Student: What surface of the flagellar secretion chaperone FliS does this minibinder cover? Here are the sequences.

Target, from Gammaproteobacteria: MMVKNPAINSYRQAASSEAMYATPFRLVQMLMTGALDGMANARGSIIRKEHEARNNEIKWVISVIDALRGALDFEQGGEIANNLDMLYDYMIRRLFTANVEQDVDALDEVISLLKEIKTAWDAMPEVIQNASNIKDVVRDL

Starting binder: MSKKEKFEKAEKEYEEALKKGDMPGIAIALVEMIKNSDDEDEVEYLENFYDAFINGNGNDPKKRKKFKDVLIEKGYIEKQ

Tutor: It covers a broad, largely hydrophobic surface spanning several FliS helices and their connecting loops. Every structure we discuss, and every gain, loss or lack of change, is estimated by computation rather than measured.

Student: What does mutating the binder's Phe53 to Asp, in helix 3, do?

Tutor: The candidate is predicted to bind far worse. Phe53 rests against the target's Ile80 and Met124, and with Asp there is no reliable model of the complex. Replacing a large ring with a small charged group probably leaves that greasy patch poorly covered.

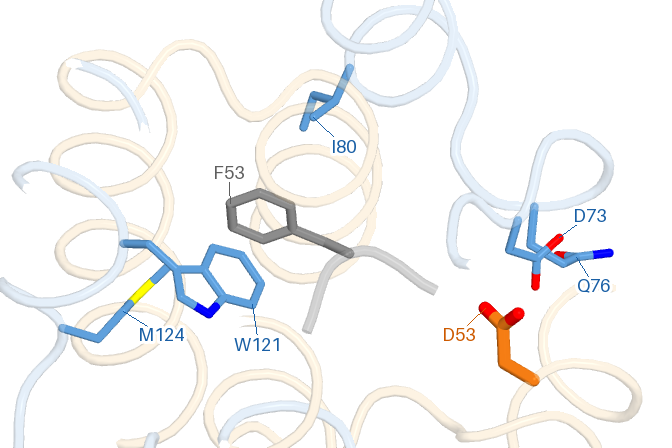
Phe53 to Asp, overlaid on the earlier pose near target Ile80 and Met124, with the old side chain gray, the new one orange and target residues blue. Each close-up shows one of several predicted models, with close polar atoms joined by dashes; a bond that most other predictions lack is treated as absent in the text.

Student: And Lys35 to Ala, in helix 2?

Tutor: It ranks about the same, so the start remains the best design so far. Lys35 lies against target Val138, which Ala hardly reaches, suggesting that this contact contributes little.

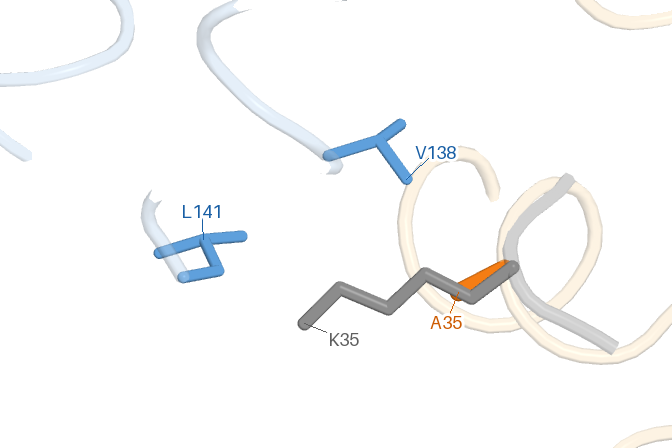
Lys35 to Ala, beside target Val138 and Leu141.

Student: What about Gly58 to Leu, in the loop after helix 3?

Tutor: That is predicted to bind better, and it becomes the best design so far. Gly only grazes target Pro24, whereas Leu packs against both Pro24 and Ala71. The added hydrophobic contact plausibly outweighs binder Val70 losing its contacts with target Trp60 and Val64.

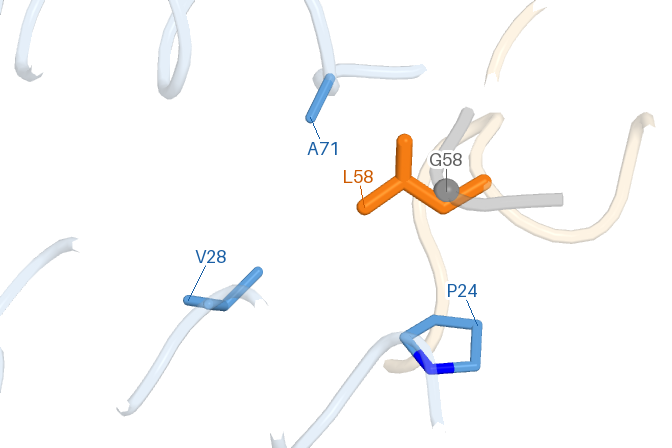
Gly58 to Leu, with target Pro24, Val28 and Ala71.

Student: With Leu58 in place, how does Glu78 to Thr fare in the binder's tail?

Tutor: It is predicted to be tolerated, without a gain, so Glu stays. Glu skims target Ser16, while Thr makes a backbone hydrogen bond there and touches target Arg12. Those additions bring no evident benefit.

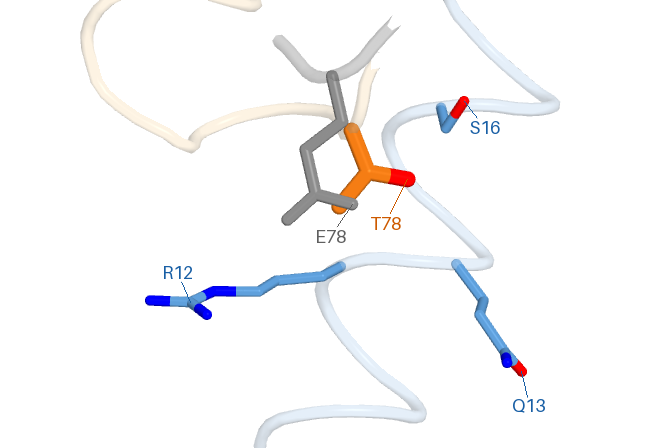
Glu78 to Thr, near target Arg12 and Ser16.

Student: And Glu78 to Leu?

Tutor: The ranking again hardly moves. Leu exchanges the faint contact with target Ser16 for packing against Arg12. Charged, polar and hydrophobic residues fare alike, so this position seems undemanding.

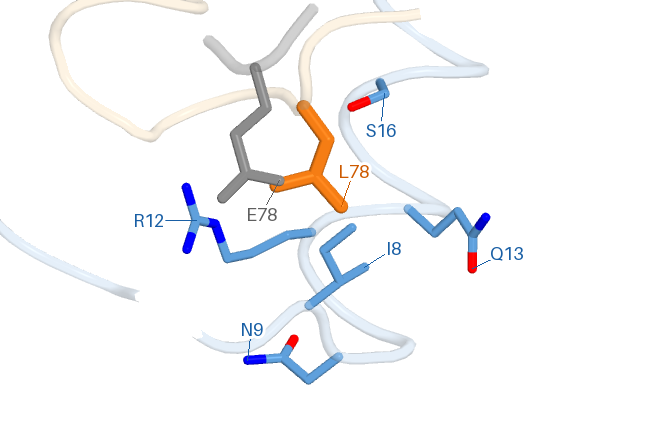
Glu78 to Leu, near target Arg12, Gln13 and Ser16.

Student: What happens with Met23 to Phe, in helix 2?

Tutor: The calculation favors it, and Phe23 joins Leu58 in the best design so far. Both Met and Phe meet the target's Leu84, Ala120 and Trp121. With the partners unchanged, a reasonable inference is that a rigid ring fills this hydrophobic site more snugly than a flexible chain.

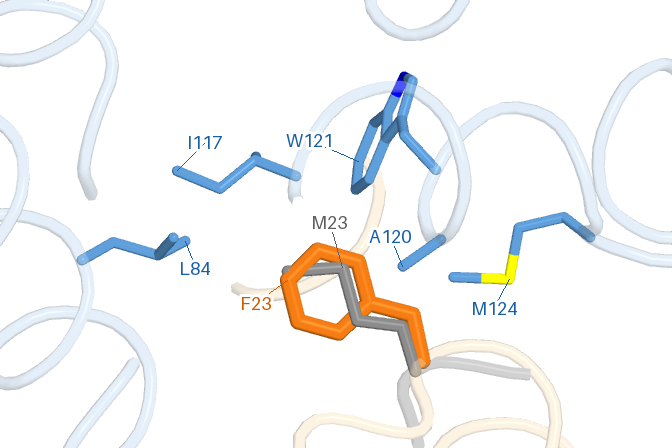
Met23 to Phe, among target Leu84, Ala120 and Trp121.

Student: How about Asn55 to His, at the end of helix 3?

Tutor: It is predicted to bind about equally well and is not kept. His preserves the contact with target Pro24, reaches Ser132 and hydrogen bonds to the Ala131 backbone. Such polar contacts may only replace interactions with water.

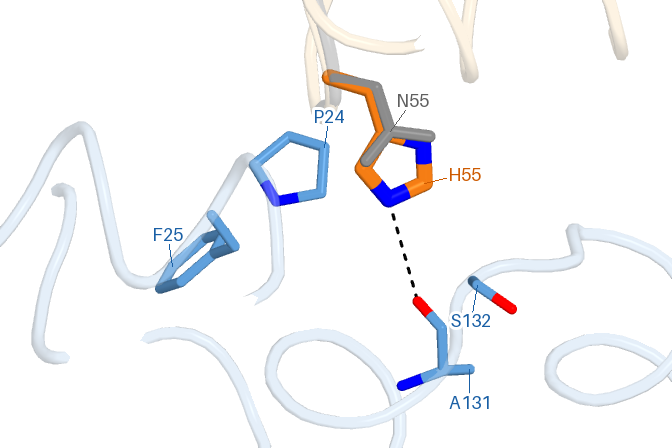
Asn55 to His, with target Pro24, Ala131 and Ser132.

Student: And Asn57 to Lys, in the adjoining loop?

Tutor: The effect is predicted to be neutral, so Asn stays. Its side chain hydrogen bonds to the backbone of target Gly70 and Leu72. Lys loses those bonds but keeps the backbone bond to target Ala71 and lies along Asp73. That packing, with new contacts elsewhere, may compensate.

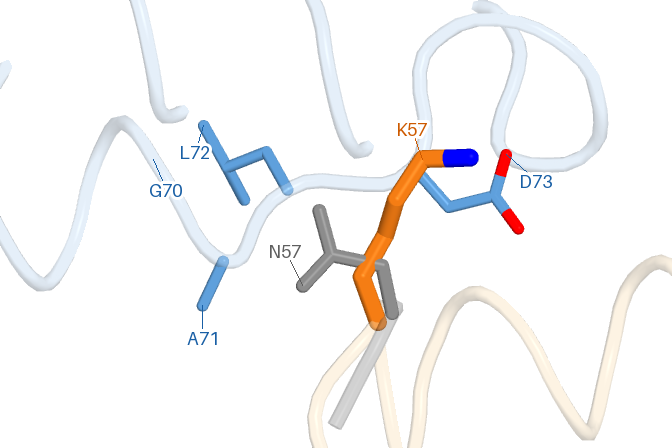
Asn57 to Lys, along target Gly70, Ala71, Leu72 and Asp73.

Student: What does Phe67 to Val do in helix 4?

Tutor: It is predicted to be advantageous, and the best design so far now adds Val67. Phe touches the target's Leu27, Val28, Leu31, Ala67, Leu68 and Ala71, while Val keeps only Leu27 and Leu31. However, binder Phe53, Leu58 and Leu71 gain contacts with target Trp121, Leu27 and Met30, respectively. Perhaps the smaller side chain lets the rest of the binder settle closer.

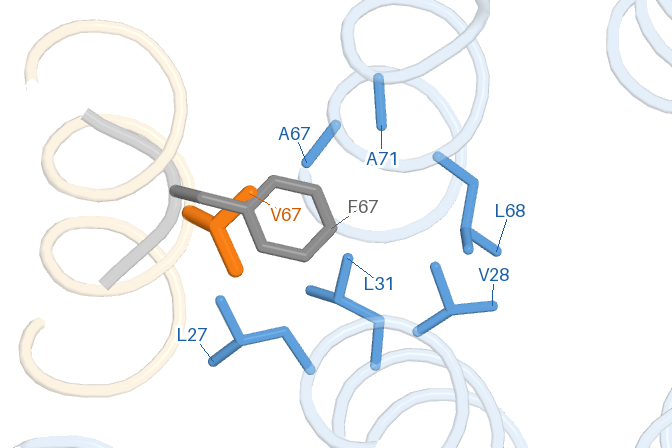
Phe67 to Val, facing target Leu27, Leu31, Ala67 and Ala71.

Student: What about Asn48 to Ser, in helix 3?

Tutor: That candidate ranks level with the best design so far and does not replace it. Either residue only brushes target Gln76, so there is probably little to gain or lose.

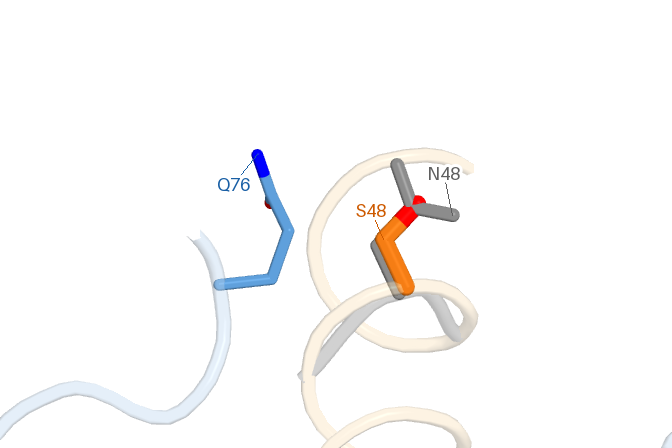
Asn48 to Ser, beside target Gln76.

Student: And Ile34 to Tyr, in helix 2?

Tutor: The calculation has no clear preference, and Ile stays. Both residues lean on target Ile134 and Val138, while binder Val31 shifts from Val138 to target Ile134 and Val137. The ring appears to fit without adding much.

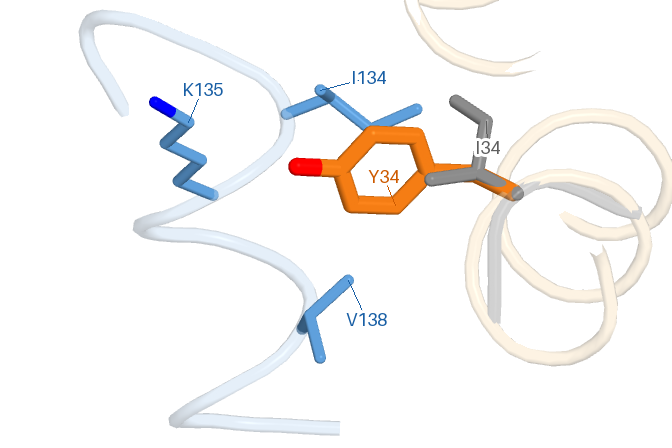
Ile34 to Tyr, against target Ile134 and Val138.

Student: How does Gly56 to Ile fare, in the loop after helix 3?

Tutor: It ranks far worse and is dropped. Gly makes only glancing contact with target Ala71 and Asp73, while Ile presses on Ala71 and Leu72. Despite some new contacts elsewhere, binder Asn57 loses its bond to target Gly70, and binder Phe53 loses target Trp121. The loop may need glycine's small size or backbone freedom.

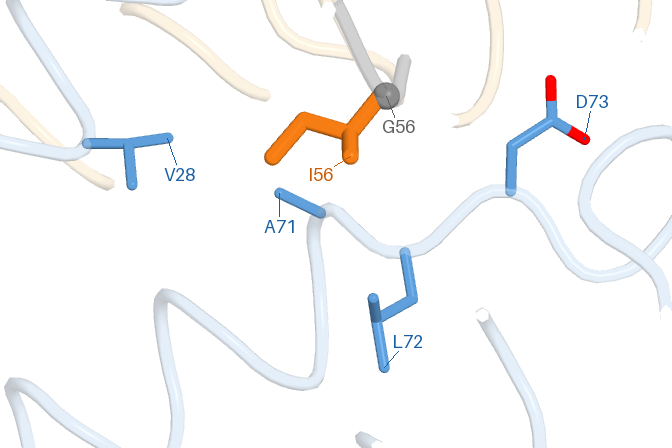
Gly56 to Ile, near target Ala71, Leu72 and Asp73.

Student: What about Ile34 to Val?

Tutor: Predicted binding is essentially unchanged, so Ile remains. Val still reaches target Ile134 and Val138. Taken with Tyr, this suggests that the patch accepts hydrophobic surfaces of quite different sizes.

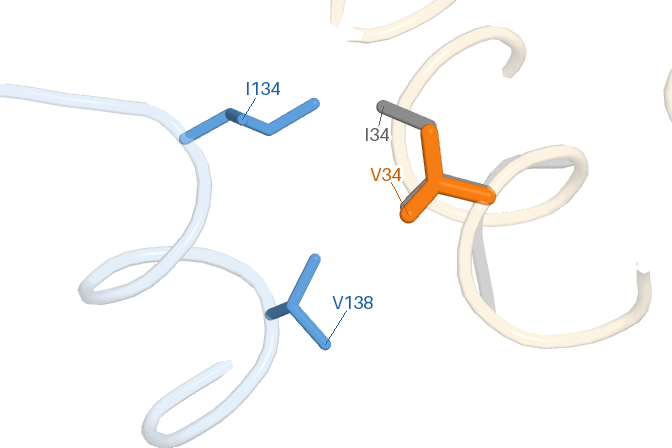
Ile34 to Val, against target Ile134 and Val138.

Student: And Phe49 to Ile, in helix 3?

Tutor: It is predicted to be tolerated, though it is not carried forward. Phe covers target Gly77 and Ile80, whereas Ile scarcely reaches Gln76 and Ile80. Binder Leu18 moves from target Glu79 onto Ile80, possibly making up the difference.

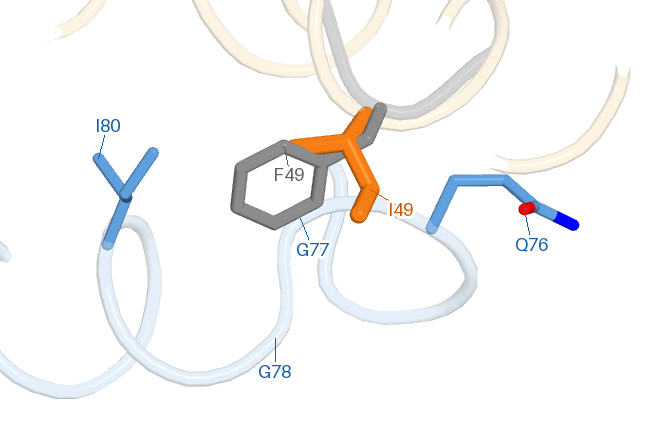
Phe49 to Ile, by target Gln76, Gly77 and Ile80.

Student: What does Asn57 to Tyr do?

Tutor: The calculation strongly disfavors it. Tyr keeps the backbone bond to target Ala71 and gains a hydrogen bond to Asp73, but loses those to Gly70 and Leu72. Lys loses them too without a penalty, so the ring's bulk is a likelier cause, especially as binder Leu58 parts from target Leu27.

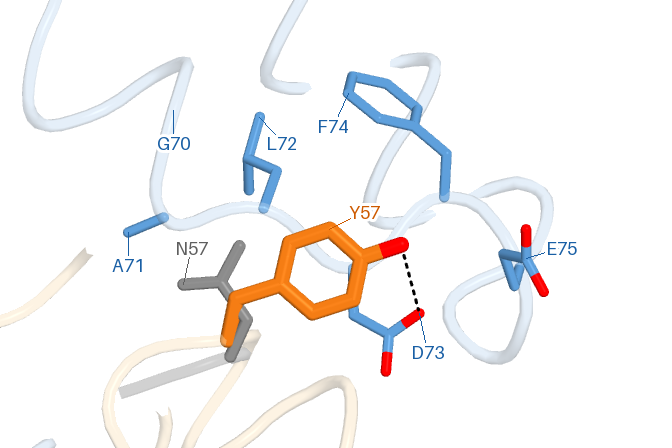
Asn57 to Tyr, along target Gly70, Ala71, Leu72 and Asp73.

Student: And Asn57 to Val?

Tutor: This is predicted to be highly damaging, so Asn stays. No trustworthy pose emerges, so contacts cannot explain the result. Val branches right beside the backbone, which may not suit a loop shape that Asn and Lys can both adopt.

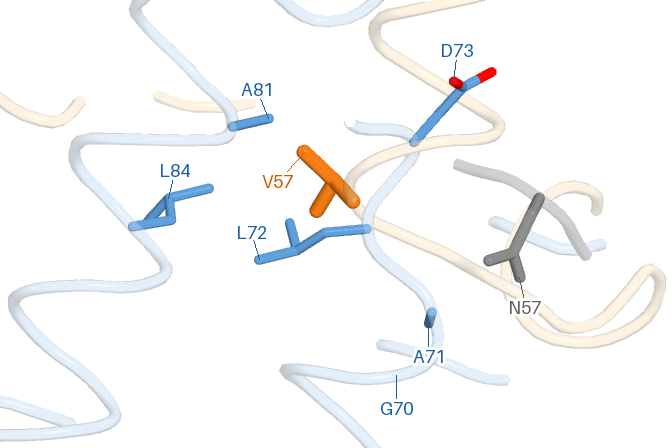
Asn57 to Val, overlaid on the earlier pose near target Gly70, Ala71 and Leu72.

Student: How does Phe23 to Val compare?

Tutor: It ranks worse, and Phe stays. Val retains target Ala120 but loses Leu84 and Trp121, both of which Met and Phe reach. Being hydrophobic seems insufficient here without the length to span the site.

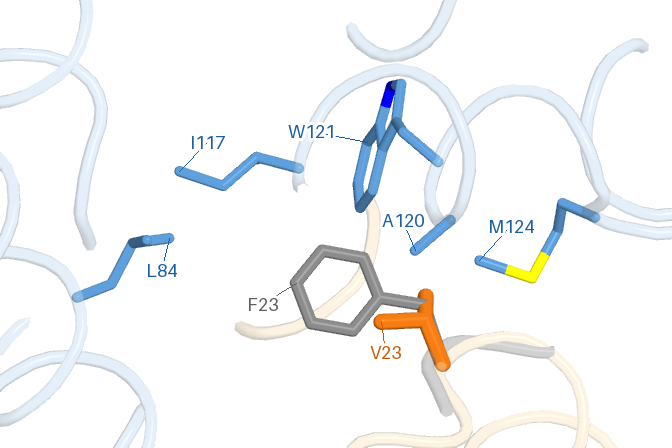
Phe23 to Val, among target Leu84, Ala120 and Trp121.

Student: And Phe23 to Tyr?

Tutor: It is predicted to bind about as well as Phe, which is retained. Tyr meets the same target Leu84, Ala120 and Trp121, suggesting that the ring does the work and the hydroxyl is simply accommodated.

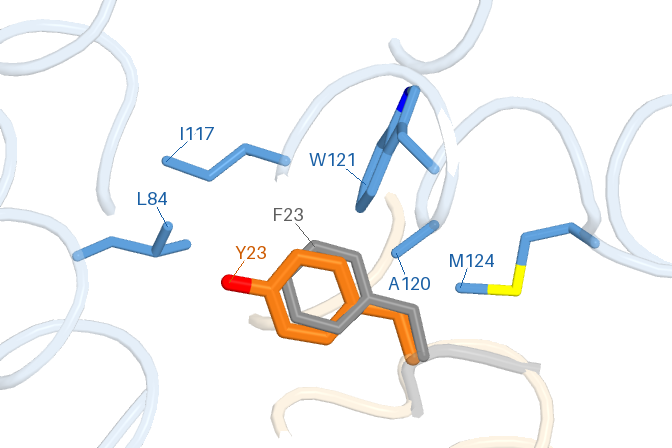
Phe23 to Tyr, among target Leu84, Ala120 and Trp121.

Student: Which design comes out best overall?

Tutor: The one combining Gly58 to Leu, Met23 to Phe and Phe67 to Val. It ranks far better than the start, and its interface is modelled with confidence.

Its sequence is: MSKKEKFEKAEKEYEEALKKGDFPGIAIALVEMIKNSDDEDEVEYLENFYDAFINGNLNDPKKRKKVKDVLIEKGYIEKQ

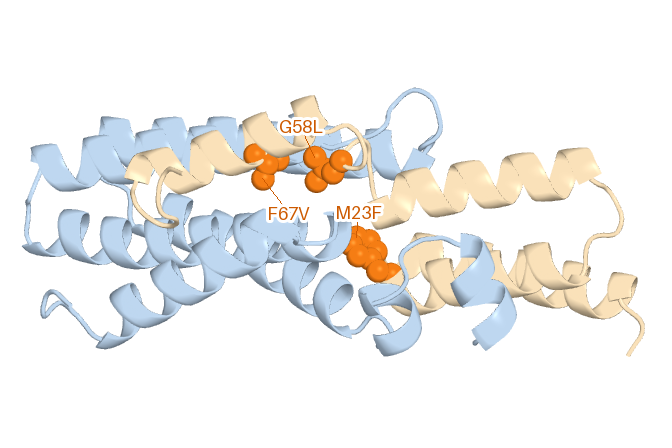
The final complex, with the target pale blue, the binder pale orange and side chains that differ from the start as orange spheres.

Student: So what does FliS want from a binder?

Tutor: The predictions favor hydrophobic side chains sized to each site. On the binder, that means Phe or Tyr at 23 against target Leu84, Ala120 and Trp121, and Phe at 53 against target Ile80, Trp121 and Met124. They also favor Leu over Gly at 58, beside target Pro24 and Ala71, and the smaller Val over Phe at 67, on target Leu27 and Leu31.

Where the binder's loop follows the target backbone around Ala71, they favor Gly at 56 and Asn or Lys at 57. Binder positions 34, 35, 48, 49, 55 and 78 appear permissive toward the mutations tried. The choices the predictions argue against are Asp at 53, a short side chain like Val at 23, bulky Ile at 56, and Tyr or Val at 57.